Binder variants against elongation factor 1-delta

The target was elongation factor 1-delta.

Target sequence: LDDDEEAEKIKEQRLKEYAEKKAKKPTIIAKSSILLDVKPWDDETDMAKLEECVRSVQTDGLLWGTSKLVPVGYGIKKLQIACVVEDDKVGTDLLEEEITKFEDYVQSVDVAAFNKI

Starting minibinder sequence: GIENMTTDDLYLLVHREVQREIQRIIREGKGEDYADWAKGDPRSRRRMRLRVHKRVYRRLRRAQRRAKRRAQ

Here is the predicted structure of the unmutated complex.
Amino acid sequence: LDDDEEAEKIKEQRLKEYAEKKAKKPTIIAKSSILLDVKPWDDETDMAKLEECVRSVQTDGLLWGTSKLVPVGYGIKKLQIACVVEDDKVGTDLLEEEITKFEDYVQSVDVAAFNKI
Amino acid sequence: GIENMTTDDLYLLVHREVQREIQRIIREGKGEDYADWAKGDPRSRRRMRLRVHKRVYRRLRRAQRRAKRRAQ
């Protein structure tokens, strides 16, 4: 009797510990780090305004990060800008579409790096 | 070939072709592109350059897509 009761307590405790361990694991929201190259039409493009336009793109699940100007040739610089996205909410197609709408500044957008976090 | 160009390589090719096209437009001295350039104000010249850029970009992207299909 005591052996059977003790075995049942051990089984119950192990199940409880397993359930508590699973319940404490955080829900993982799938995110990605994206580095975008935003390329102007020419060397006369106002790159400060171009960056302002890019950062004005805001939607749920998107967080802009740091940026820098990177020479590409002929005195032209591209804007290289980082962001973090929630994979289920923001894709690269959305970013490319919204950024290329700034037709006075943006010629093209390319994904320079893409890493799941 | 054009099918193997990086995005930066294609961007620089577009830039070179645009400069060549603008010189041709100025030398020929006619058409809508020349008329905008000849007005001399920055807004009209910018409008001409953007139109030329878009035309050249579309042409070269189409050529790249065709070249990629042939290489398959």

All structures here were computed, so read every effect on binding as a prediction rather than a measurement.

Round 1 tried L to Y at position 50, in helix 3 of the binder, where the leucine rested against target W41. In a word, the predicted effect was neutral, so the starting design remained the reference, the best design so far and the basis for the next replacement. The tyrosine kept the W41 contact, touched target E103 and hydrogen-bonded to its backbone. Neighboring binder residues, however, lost salt bridges to target D42 and E44 and a hydrogen bond to the W41 backbone, which may have cancelled the gain.

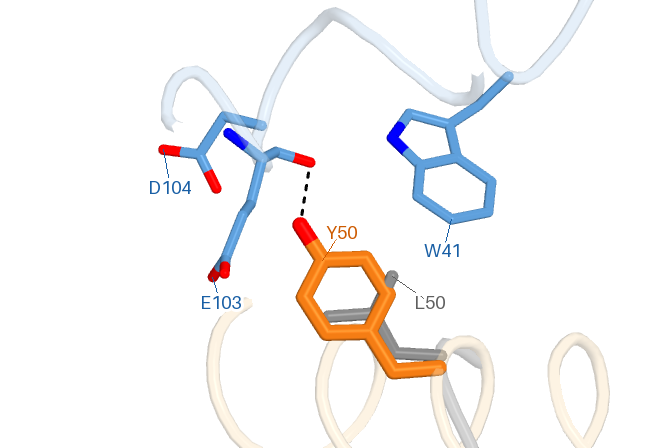
L to Y at position 50, overlaid with the old side chain in gray, the new in orange and target W41, E103 and D104 in blue. In every panel, a dashed line is a polar contact in that particular model; the text follows the consensus of the predictions, so the two can differ.

Round 2 replaced the same leucine beside target W41, this time L to F at position 50. Placed in the reference, it left modelled binding where it was. Phenylalanine still met W41, and the same neighboring bonds were lost as with tyrosine. A ring apparently offered no net advantage over leucine.

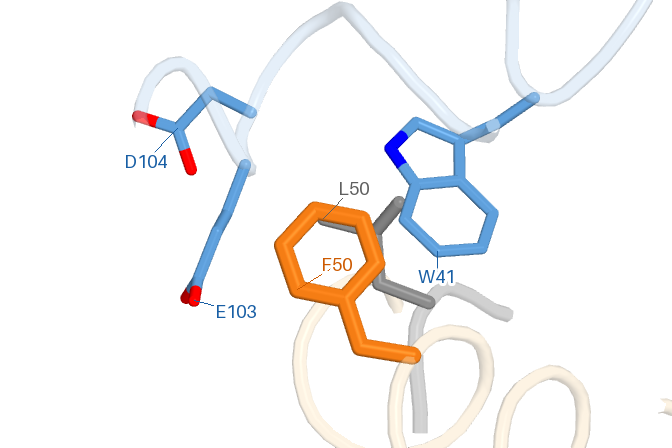
L to F at position 50, with target W41, E103 and D104.

Round 3 tried Y to R at position 11, in helix 1. The tyrosine lay against target K39, P40, V72, I76 and Q107 and hydrogen-bonded to the P40 backbone. Carrying arginine, the binder formed a far weaker predicted interaction than the reference did. Arginine kept the K39 contact and P40 bond and hydrogen-bonded to Q107, but the packing against P40, V72 and I76 vanished, and binder T7 and D8 lost bonds too. A flexible, charged chain was probably a poor substitute for a broad ring on this largely nonpolar patch.

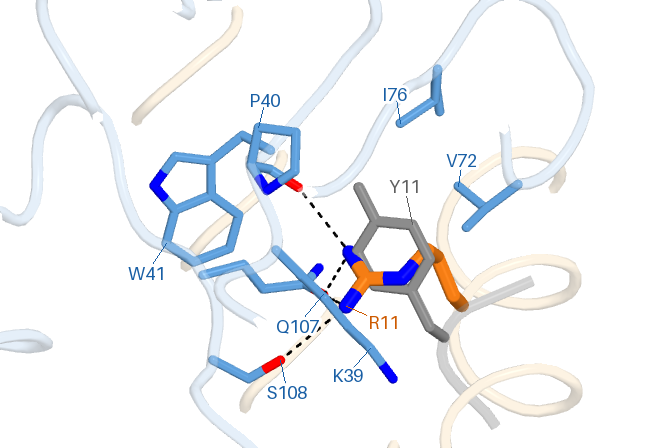
Y to R at position 11, with target K39, P40, V72, I76 and Q107.

Round 4 tested Y to D at position 57, in helix 3, where the ring leaned on target Q107. Modelled in complex with the target, this variant seemed no different as a binder. Aspartate hydrogen-bonded to Q107, so a polar contact may have compensated for the lost packing.

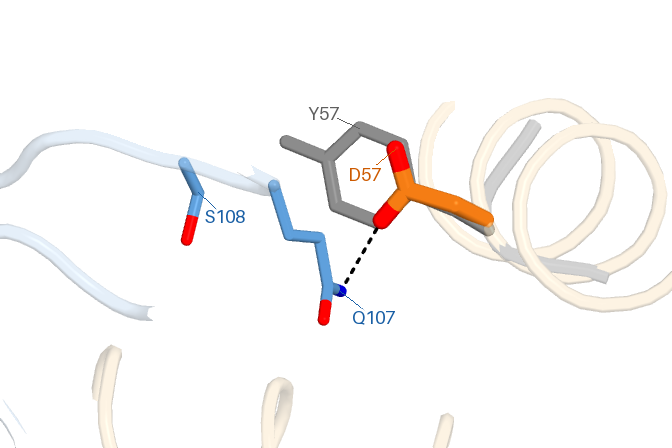
Y to D at position 57, with target Q107 and S108.

Round 5 tried K to L at position 54, in helix 3, where lysine touched target W41 and formed a salt bridge with target E103. The replacement left predicted binding essentially unchanged. Leucine made no lasting target contact, and several nearby bonds were lost, while binder R46 switched its salt bridge from target D42 to D104. The lysine's contacts appeared dispensable.

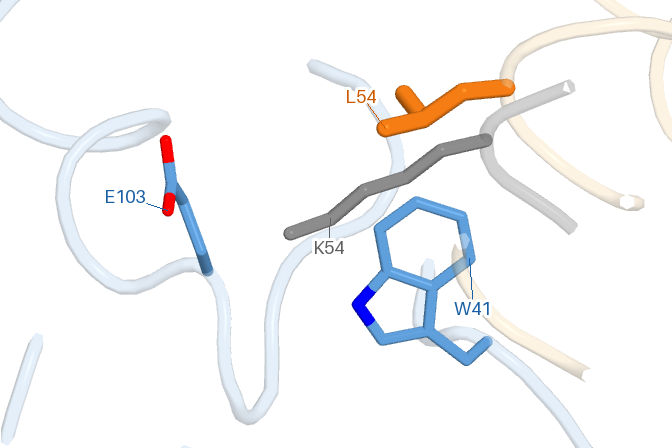
K to L at position 54, with target W41 and E103.

Round 6 returned to that lysine beside target W41 and E103, with K to M at position 54. Under this replacement, computed affinity held steady. Methionine also found no stable partner, and binder H53 lost its bond to the target W41 backbone, suggesting that this bond contributed little either.

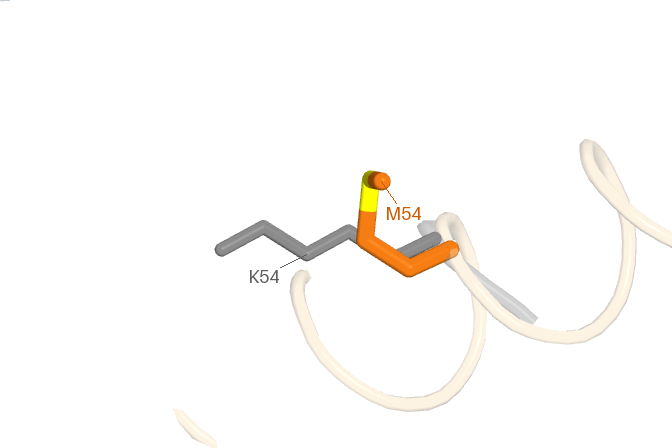
K to M at position 54, with the old binder overlaid on the new pose.

Round 7 tried R to V at position 16, in helix 1, where arginine only grazed target Y74. The word for the predicted outcome was neutral. Valine settled against Y74, but this small nonpolar contact was presumably too modest to matter.

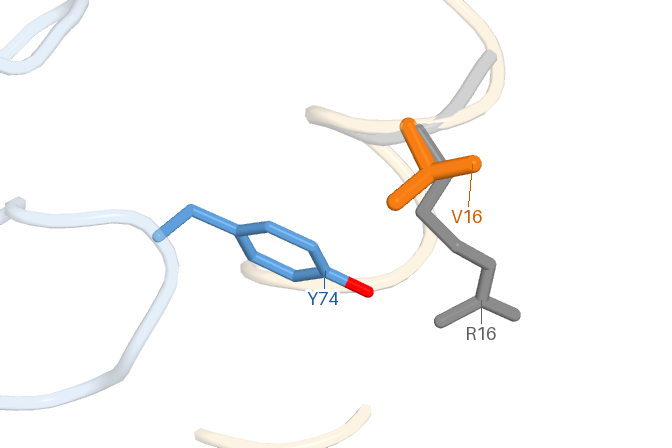
R to V at position 16, with target Y74.

Round 8 tested K to Y at position 54, putting a ring where lysine had met target W41 and E103. Introduced into the reference, it left expected binding about where it was. Tyrosine made no persistent contact, and binder R49, H53 and Y57 lost interactions with target E44, W41 and Q107, respectively. With leucine and methionine also tolerated, position 54 seemed to demand little of its side chain.

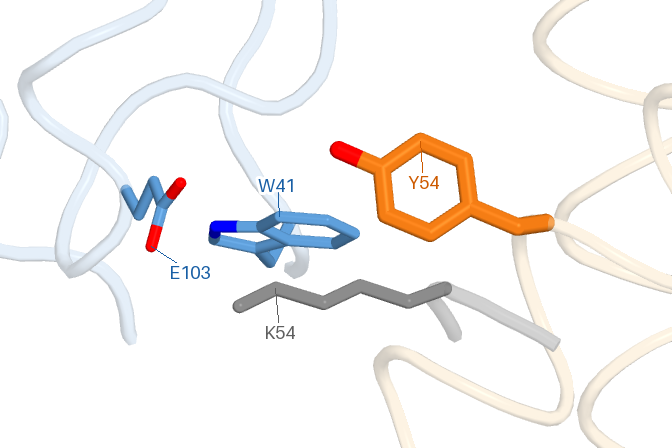
K to Y at position 54, with target W41 and E103.

Round 9 tried T to S at position 7, in helix 1. Threonine hydrogen-bonded to target K39 through both backbone and side chain, and sat against target D110. With serine, the binder formed a stronger predicted interaction than the reference did, and this variant became the new reference. Serine kept the backbone bond to K39 and the D110 contact, but its hydroxyl now bonded to D110. Removing threonine's methyl group may have freed the hydroxyl to face the carboxylate, a good hydrogen-bond acceptor.

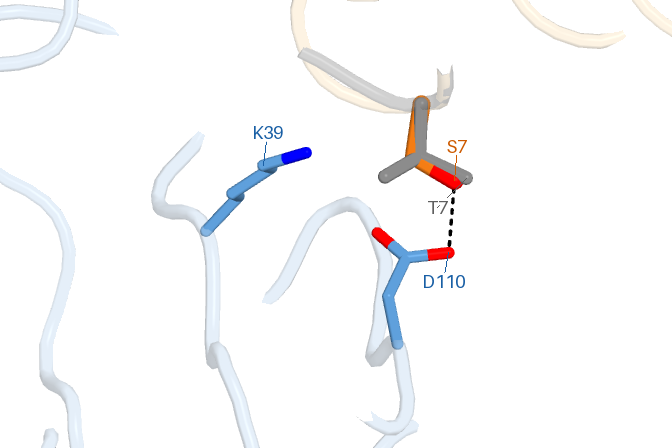
T to S at position 7, with target K39 and D110.

Round 10, with S7 carried forward, tried L to V at position 12, in helix 1, where leucine covered target G73 and Y74. In the modelled complex, this variant appeared to be a weaker binder. Valine reached only Y74, while binder R16 lost its Y74 contact and binder K54 its salt bridge to target E103. Valine was probably too short to reach the backbone surface that G73, having no side chain, left open.

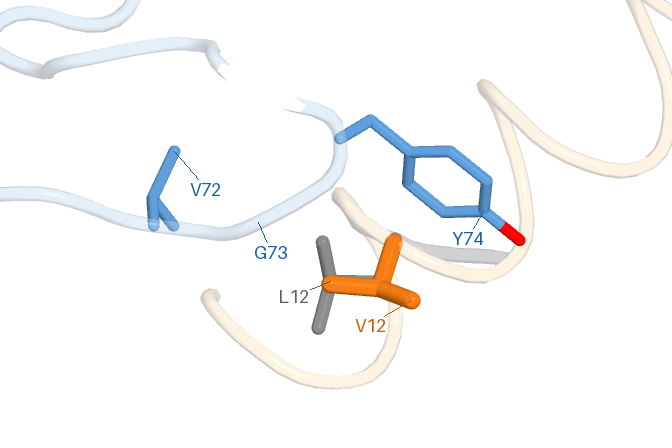
L to V at position 12, with target V72, G73 and Y74.

Round 11 tested R to A at position 46, in helix 3, where arginine formed a salt bridge with target D42 and a hydrogen bond with target T45. The replacement left computed binding about the same. Alanine had no regular contact with the target, while binder L50 picked up target D104. Exposed polar bonds compete with water, which may be why they could be removed so cheaply.

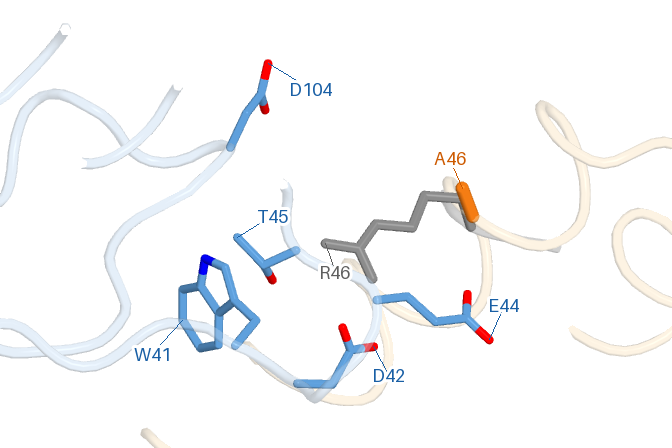
R to A at position 46, with target W41, D42, E44, T45 and D104.

Round 12 tried R to K at position 46, keeping the positive charge of the residue that engaged target D42 and T45. Under this replacement, predicted affinity went down. Lysine lay against target E103 and D104 instead, bonding to the backbone of the first and forming a salt bridge with the second. Binder S7 lost its hydrogen bond to target D110, and binder R49 and K54 lost contacts with target E44 and W41. Since alanine was tolerated, the cost likely came from this rearrangement more than from the missing arginine.

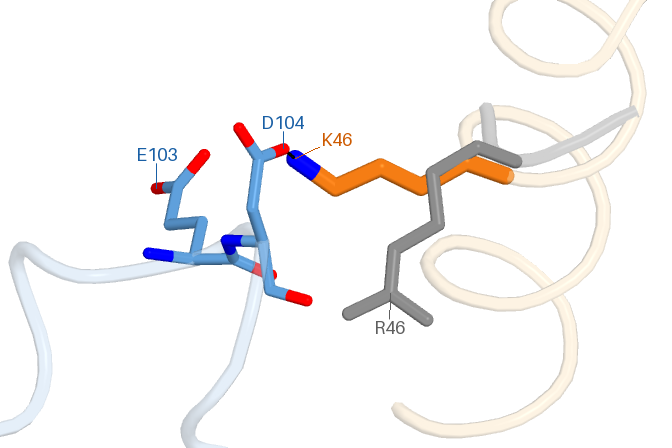
R to K at position 46, overlaid in the new pose with target E103 and D104.

Round 13 tried H to K at position 53, in helix 3, where histidine rested on target W41. Summed up in a word, the prediction was worse. Lysine kept that contact and bonded to the W41 backbone, but binder H15 lost touch with target I76, and the hydroxyl of binder S7 switched from target D110 to K39. Disturbance along helix 1 may have outweighed the local gain.

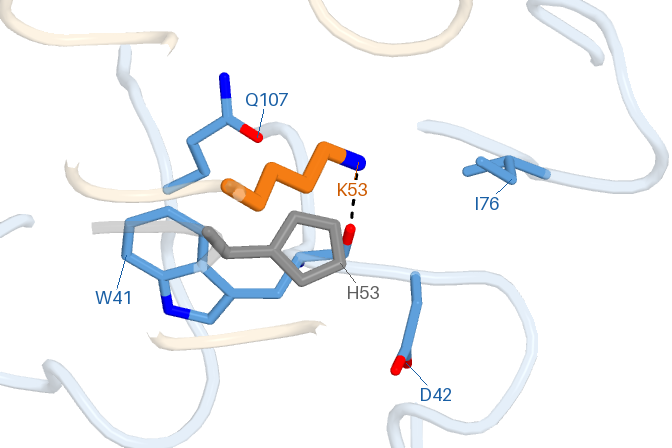
H to K at position 53, with target W41, D42, I76 and Q107.

Round 14 tested L to I at position 12, the leucine lying over target G73 and Y74. Placed in the reference, it did not appreciably shift modelled binding. Isoleucine held both contacts, consistent with the idea that valine had lacked reach.

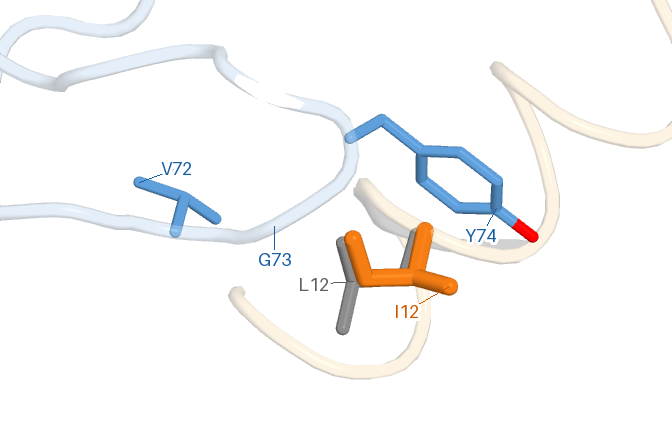
L to I at position 12, with target V72, G73 and Y74.

Round 15 tried V to A at position 18, a helix 1 residue with no sustained target contact. Carrying alanine, the binder was predicted to interact more strongly than the reference, and it became the reference in turn. Alanine did not engage the target either. Binder K54 traded its salt bridge with target E103 for one with D104 and a hydrogen bond to the E103 backbone. The smaller side chain may have let the helices settle differently, but the contacts did not clearly explain the gain.

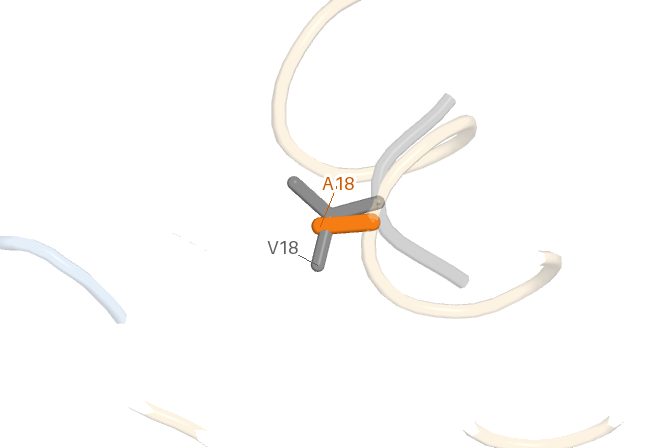
V to A at position 18 of the binder.

Round 16, with S7 and A18 in place, tried R to L at position 46, where arginine still bonded to target D42 and T45. Modelled with the target, this variant seemed a far weaker binder. Leucine found no lasting partner, binder K54 reverted to its E103 salt bridge, and binder R49 and L50 gained contacts with target D42 and D104. A bulky nonpolar group may suit these acidic surroundings much less than a small alanine does. However, alanine was tested before A18 was present, and the contacts alone did not account for so large a drop.

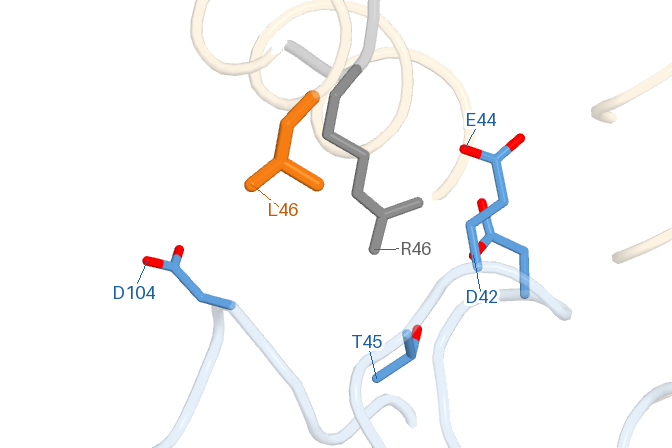
R to L at position 46, with target D42, E44, T45 and D104.

Round 17 repeated L to I at position 12 in the newer reference, where leucine touched target V72 as well as G73 and Y74. The replacement left predicted binding essentially unchanged, so leucine stayed. Isoleucine kept G73 and Y74 but missed V72, and binder K54 again returned to its E103 salt bridge. Neither this V72 contact nor the new K54 bonds therefore seemed essential.

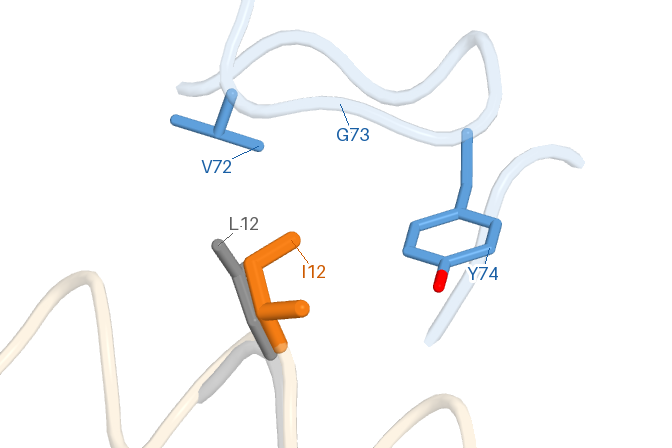
L to I at position 12 in the A18 binder, with target V72, G73 and Y74.

The best design overall came from round 15 and combined T to S at position 7 with V to A at position 18. Its predicted binding was far better than that of the start, and its interface was modelled with confidence.

Final sequence: GIENMTSDDLYLLVHREAQREIQRIIREGKGEDYADWAKGDPRSRRRMRLRVHKRVYRRLRRAQRRAKRRAQ

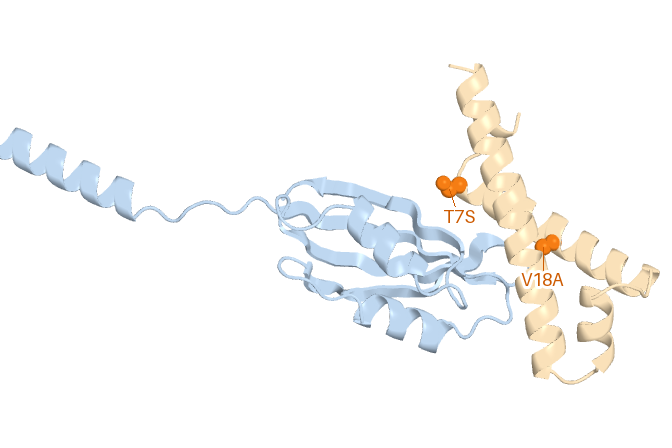
The final complex, with the target in pale blue, the binder in pale orange and side chains that differ from the start as orange spheres.

For this target, the predictions favored a binder anchored through helix 1. That meant tyrosine at position 11 against target P40, V72 and I76, leucine or isoleucine at 12 over target G73 and Y74, and serine at 7 bonding to target D110. Away from the interface, alanine was preferred to valine at 18. Binder D8 paired with target K39 and K78, and binder H15 lay against target Y74 and I76, though neither was varied.

Helix 3 covered target W41 and the acidic loops nearby. There the predictions favored histidine over lysine at binder position 53 and arginine or alanine at 46, while 50, 54 and 57 tolerated every replacement tried, as did 16 in helix 1. The choices they most strongly disfavored were arginine at 11 and leucine at 46, followed by valine at 12 and lysine at 46 or 53.